Interviewer: The target is a toxin from the Cyanobacteriota/Melainabacteria group: MSRLKFANTARKDLQQIHDFISEDNEVAAERVIDSLESRCRTLVDMPHVGRKRDELAPGLRSVTQGNYVILYISTASGVFIVRVLHSKMDIENIPLFDS

The starting antibody Fv, numbered sequentially along each chain, is: VH: QVQLPESGPRLVKPSETLSLTCSVSGESVSNPEVYWTWIRQHPGKGLEWIGNIYYRGRASYSPSLKTRLTISIDTSKNQFYLRLNSATAADTAVYYCARRPSRLPLFSGGPYGLDVWGQGTTVTVSS VL: DIVMTQSPLSLPVTPGEPASISCRSSQSLLNISGYNFLDWYLQKPGQSPQLLIYLASNRASGVPDRFSGSGSGTYFTLKISRVEAEDVGVYYCMQSLQLPLTFGQGTKVEIK

Designer: Every structure and binding outcome here is a prediction from modelled complexes, not a measurement.

Interviewer: The first step is heavy Y54T. Tyr54, in CDR-H2, hydrogen-bonds to target Asp19 and rests against Asp19 and Ser22. Does predicted binding rise?

Designer: No, it falls sharply, and no reliable pose emerges. Threonine keeps a hydroxyl but probably lacks the ring's reach and surface. The parent sequence stays.

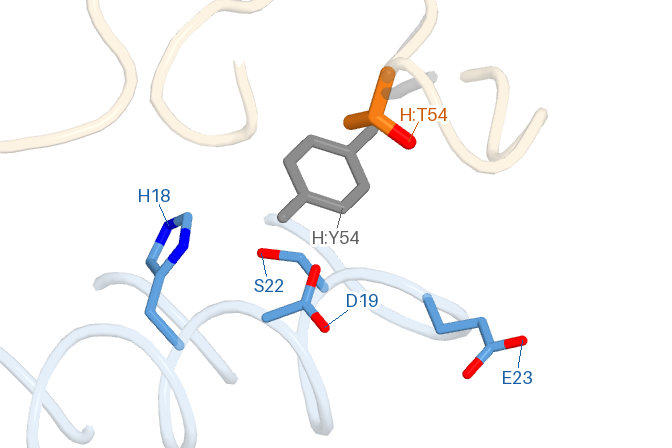
Heavy Y54T is overlaid on the earlier pose near target His18, Asp19, Ser22 and Glu23, with the old side chain gray, the new one orange and target residues blue. Each close-up shows one of several predicted models, with close polar atoms joined by dashes; a bond that most other predictions lack is treated as absent in the text.

Interviewer: Light Leu99, in CDR-L3, lies against target Val27. Is modelled binding weaker or stronger with L99I?

Designer: Neither, so we keep leucine. Isoleucine also meets Val27, and a similarly sized hydrophobic side chain seems to serve equally well.

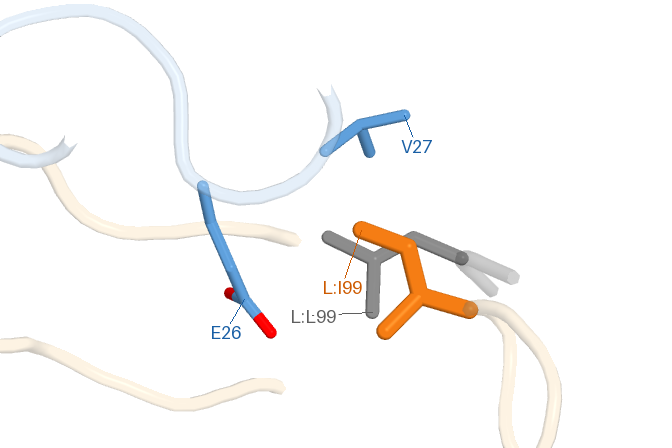
Light L99I is shown beside target Glu26 and Val27.

Interviewer: What consequence does light L99W, at that same Val27 contact, have for predicted binding?

Designer: It becomes much weaker, with no dependable pose, and the edit is dropped. A space that suits leucine or isoleucine may be too tight for tryptophan.

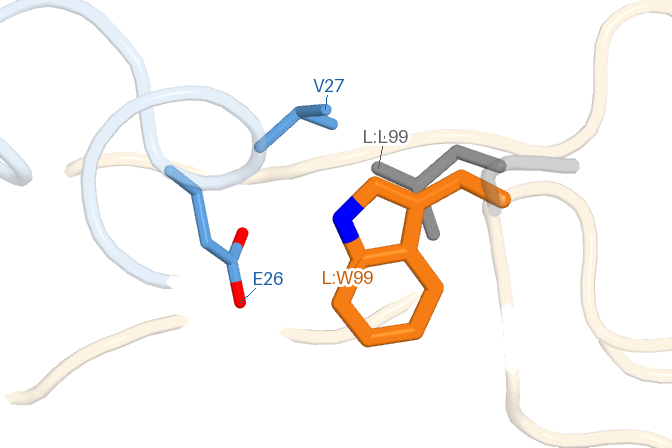
Light L99W is shown beside target Glu26 and Val27.

Interviewer: Heavy Phe107, in CDR-H3, contacts target Phe6, Leu14, Ile33 and Glu37. How would you classify the effect of F107Y on computed binding?

Designer: Increased, and this becomes the parent sequence. Tyr107 trades Phe6 and Leu14 for packing and a hydrogen bond at target Asp34, keeping Ile33 and Glu37. Its hydroxyl plausibly suits this partly acidic surface, although two hydrogen bonds disappear elsewhere.

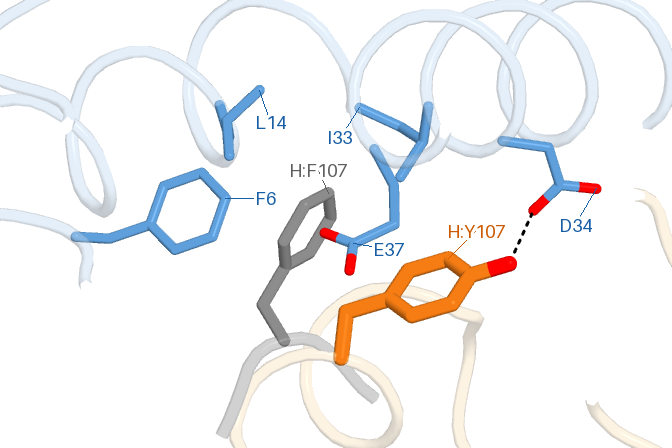
Heavy F107Y is shown among target Phe6, Leu14, Ile33, Asp34 and Glu37.

Interviewer: Light Ile32, in CDR-L1, sits against target Asp34 and Ser38. Does the I32V variant gain or lose predicted affinity?

Designer: Neither, and it isn't adopted. Valine keeps both contacts and makes a backbone hydrogen bond to Ser38, so isoleucine's extra carbon appears dispensable.

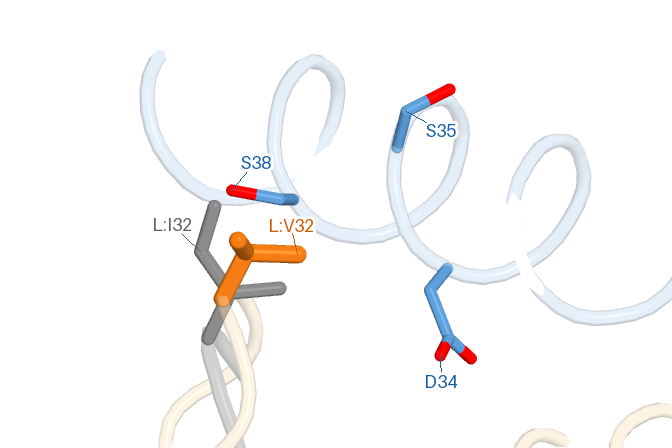
Light I32V is shown near target Asp34, Ser35 and Ser38.

Interviewer: Next is heavy R58K + light S33A. Heavy Arg58 hydrogen-bonds to target Glu23, backbone to backbone, while light Ser33 only grazes target Asp34, Glu37, Ser38 and Arg41. Does modelled binding rise?

Designer: Yes, and both edits join the parent sequence. Heavy Lys58 preserves the charge and the backbone bond, and light Ala33 settles against Glu37. A snugger fit there could help, but the two effects can't be separated.

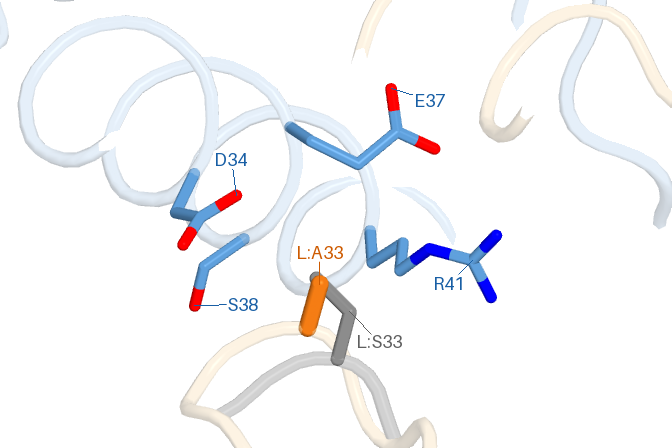
Light S33A is shown near target Asp34, Glu37, Ser38 and Arg41.

Interviewer: Heavy Arg56, in CDR-H2, leans on target Asp19 and forms salt bridges with Asp19 and Glu23. Is predicted binding weaker or stronger with R56Y?

Designer: Far weaker, without a trustworthy pose, so it is discarded. Tyrosine gives up the salt bridges, and its long, rigid shape may not fit well enough to compensate.

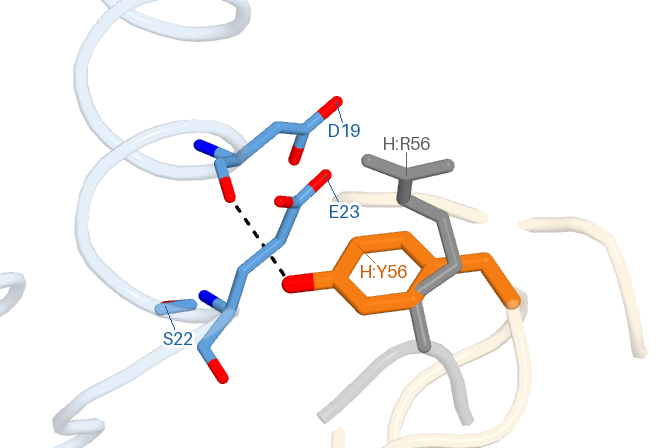
Heavy R56Y is shown near target Asp19, Ser22 and Glu23.

Interviewer: Now heavy Y35H + Y107V. Tyr35, in CDR-H1, hydrogen-bonds to target His18 and Glu30 and contacts Glu26 and Glu30. Tyr107 covers target Ile33, Asp34 and Glu37, bonding to Asp34. What happens to computed binding?

Designer: It becomes much weaker and the pose is uncertain, so both tyrosines stay. Each edit shortens a side chain and removes a bonding hydroxyl, so either could be responsible.

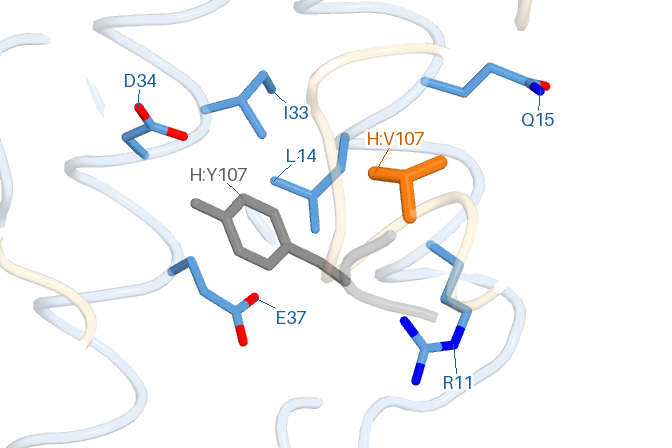
Heavy Y107V is overlaid on the earlier pose near target Leu14, Ile33, Asp34 and Glu37.

Interviewer: Heavy Tyr54 currently touches target His18, Asp19 and Ser22, with a hydrogen bond to Asp19. Is predicted binding increased, decreased or unchanged by Y54M?

Designer: Greatly decreased, with no settled pose, and we leave it behind. Methionine offers length and threonine a hydroxyl, but the site seems to need the ring and hydroxyl together.

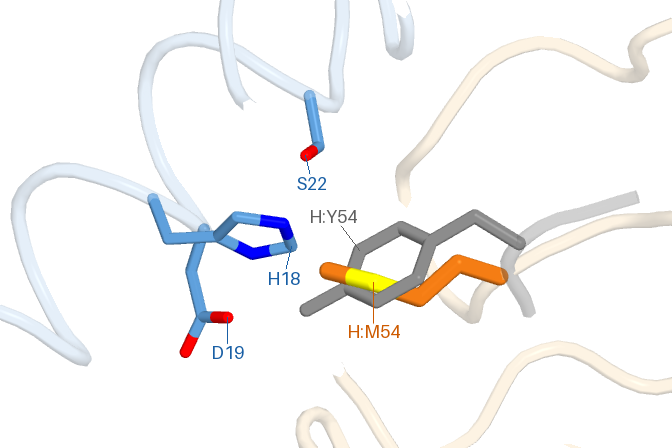
Heavy Y54M is shown near target His18, Asp19 and Ser22.

Interviewer: Consider heavy E33I + light N31F. Heavy Glu33 just brushes target Gln15, and light Asn31 is marginally in contact with target Asp34. Does this variant gain or lose modelled affinity?

Designer: It loses a great deal, gives no credible pose and is set aside. Such faint contacts don't explain that. Hydrophobic groups may sit poorly at these polar edges, but neither edit can be singled out.

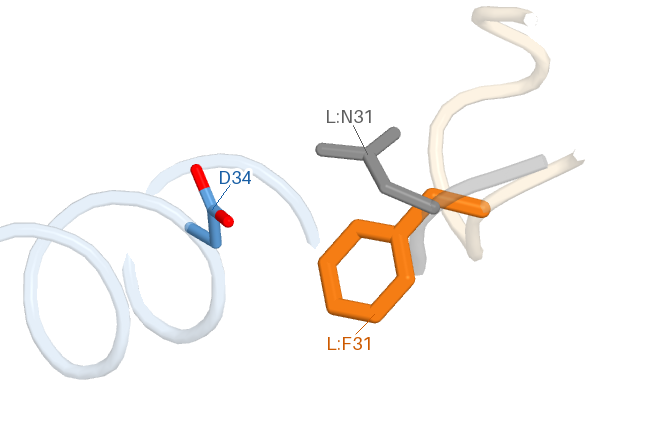
Light N31F is overlaid on the earlier pose beside target Asp34.

Interviewer: Then heavy R56H + light I32V. Heavy Arg56 still pairs with target Asp19 and Glu23. Light Ile32 contacts target Asp34, Ser35 and Ser38, with a backbone bond to Ser38. Does predicted binding rise?

Designer: Yes, and the pair enters the parent sequence. Heavy His56 nestles against Asp19, Ser22 and Glu23 and hydrogen-bonds to Ser22, while light Val32 gives up only Ser35. Heavy Tyr54 gains a bond to target His18 and heavy Tyr55 one to Asp19, though heavy Lys58 loses its backbone bond.

So the salt bridges aren't essential, and compact histidine may fit where tyrosine could not. Light I32V alone was neutral earlier, which points toward histidine, but that was in a different parent sequence.

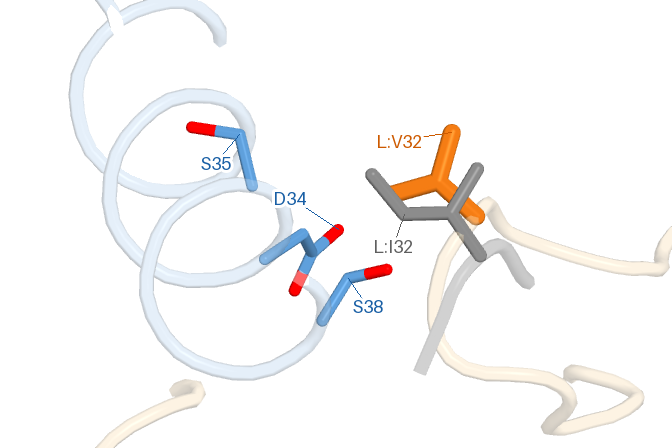
Light I32V is shown near target Asp34, Ser35 and Ser38.

Interviewer: Heavy Tyr55 now rests on target Asp19 and hydrogen-bonds to it. Is computed binding weaker or stronger with Y55W?

Designer: Much weaker, so tyrosine stays. Tryptophan keeps both interactions with Asp19, and heavy Arg103 loses touch with target Ile33. The contacts don't account for so large a drop.

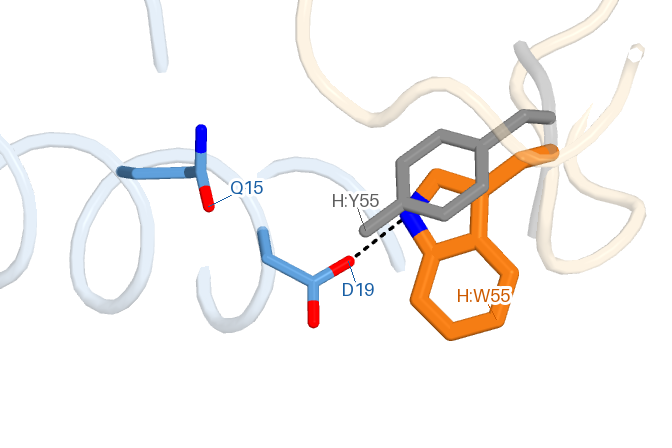
Heavy Y55W is shown near target Gln15 and Asp19.

Interviewer: Light Gln98, in CDR-L3, has no lasting contact with the target. What does Q98Y do to predicted binding?

Designer: It weakens it, and the edit isn't kept. Tyrosine scarcely reaches target Arg31. Meanwhile heavy Tyr54 loses its bond to target Asp19, and heavy Arg103 and Tyr107 leave target Ile33. The added bulk may shift the fit while offering little in return.

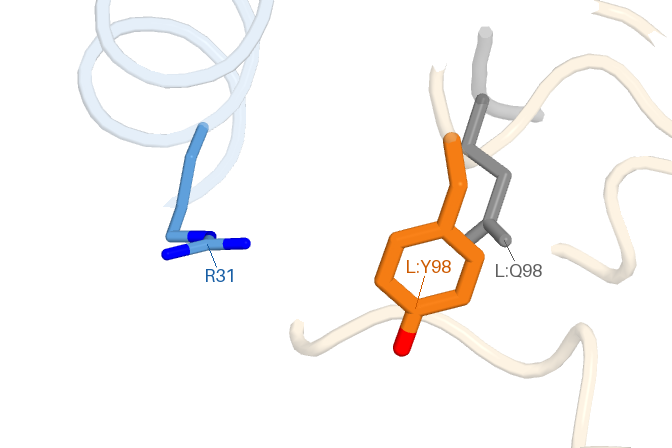
Light Q98Y is shown beside target Arg31.

Interviewer: Heavy Tyr54 now bonds to target His18 and Asp19 and lies against His18 and Ser22. How would you classify Y54T's effect on modelled binding in this parent sequence?

Designer: Sharply decreased, again without a reliable pose, so it is rejected. Even with the remodelled loop, threonine is probably too short to span those residues.

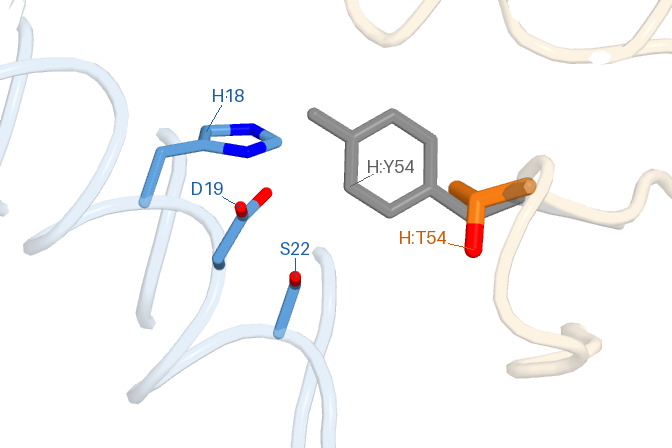
Heavy Y54T is overlaid on the earlier pose near target His18, Asp19 and Ser22.

Interviewer: Light Tyr35, in CDR-L1, lies along target Arg41 and hydrogen-bonds to it. Does the Y35E variant gain or lose predicted affinity?

Designer: It loses affinity and is dropped. Glutamate might seem a natural partner for Arg41, but it ends up near target Asp34, where like charges probably repel. The heavy-chain contacts lost with light Q98Y disappear here too.

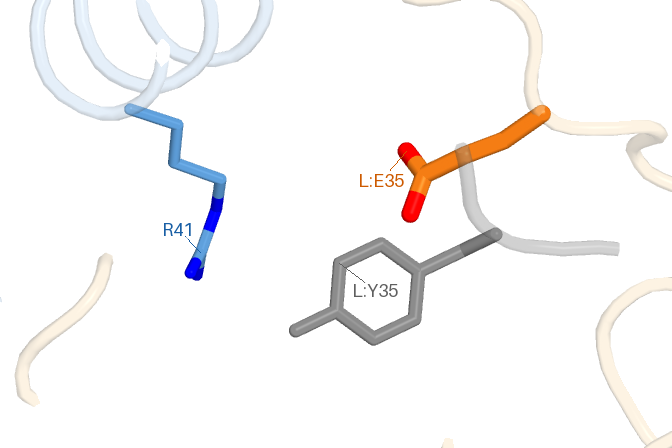
Light Y35E is shown beside target Arg41.

Interviewer: Heavy Pro105, in CDR-H3, makes no consistent target contact. Does computed binding rise after P105A?

Designer: Yes, and the edit is kept. Alanine has no stable contact either, but light Ala33 gains packing against target Glu37 and a backbone hydrogen bond to target Arg41. Removing proline's constraint may let the loops settle differently, though the contacts don't establish that.

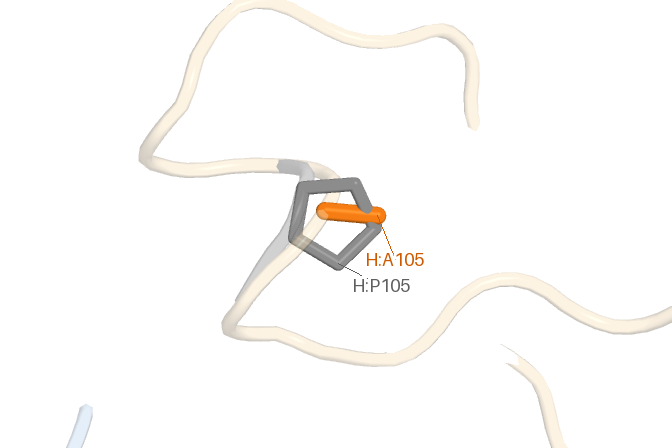
Heavy P105A is shown with no target residue close enough to be drawn.

Interviewer: Which design comes out best overall?

Designer: The one carrying heavy R56H + R58K + P105A + F107Y and light I32V + S33A. It has a confidently modelled interface and is predicted to bind far better than the start.

Its sequence is: VH: QVQLPESGPRLVKPSETLSLTCSVSGESVSNPEVYWTWIRQHPGKGLEWIGNIYYHGKASYSPSLKTRLTISIDTSKNQFYLRLNSATAADTAVYYCARRPSRLALYSGGPYGLDVWGQGTTVTVSS VL: DIVMTQSPLSLPVTPGEPASISCRSSQSLLNVAGYNFLDWYLQKPGQSPQLLIYLASNRASGVPDRFSGSGSGTYFTLKISRVEAEDVGVYYCMQSLQLPLTFGQGTKVEIK

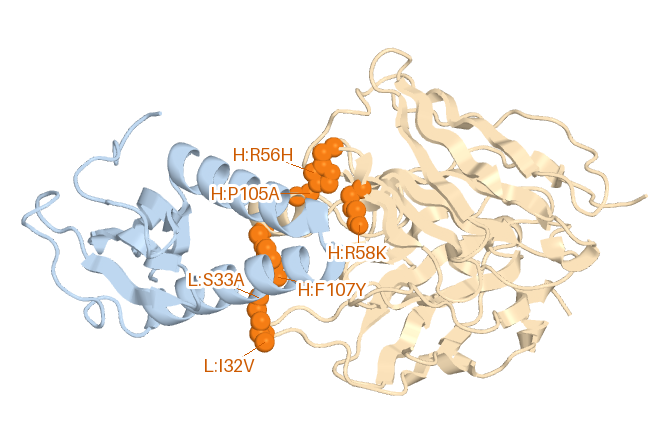
The whole final complex is shown with the target pale blue, the binder pale orange and the side chains that differ from the start as orange spheres.

Interviewer: What does this target want from a binder?

Designer: The predictions favor hydrogen-bonding rings against its acidic, helical face. Heavy Tyr54, Tyr55 and His56 cover the target stretch from His18 to Glu23, heavy Tyr35 reaches His18 and Glu30, heavy Tyr107 meets Asp34, and light Tyr35 holds Arg41. Heavy Arg100 and Arg103, never edited here, supply positive charge for target Glu26, Glu30 and Asp34.

Modest hydrophobic side chains suit the remaining spots: heavy Leu104 by target Leu14 and Ile33, leucine or isoleucine at light 99 by target Val27, valine or isoleucine at light 32, and alanine at light 33. Alanine is also preferred over proline at heavy 105.

The models argue against threonine or methionine at heavy 54, extra ring bulk at heavy 55 or light 98 and 99, tyrosine at heavy 56, and a negative charge near target Asp34.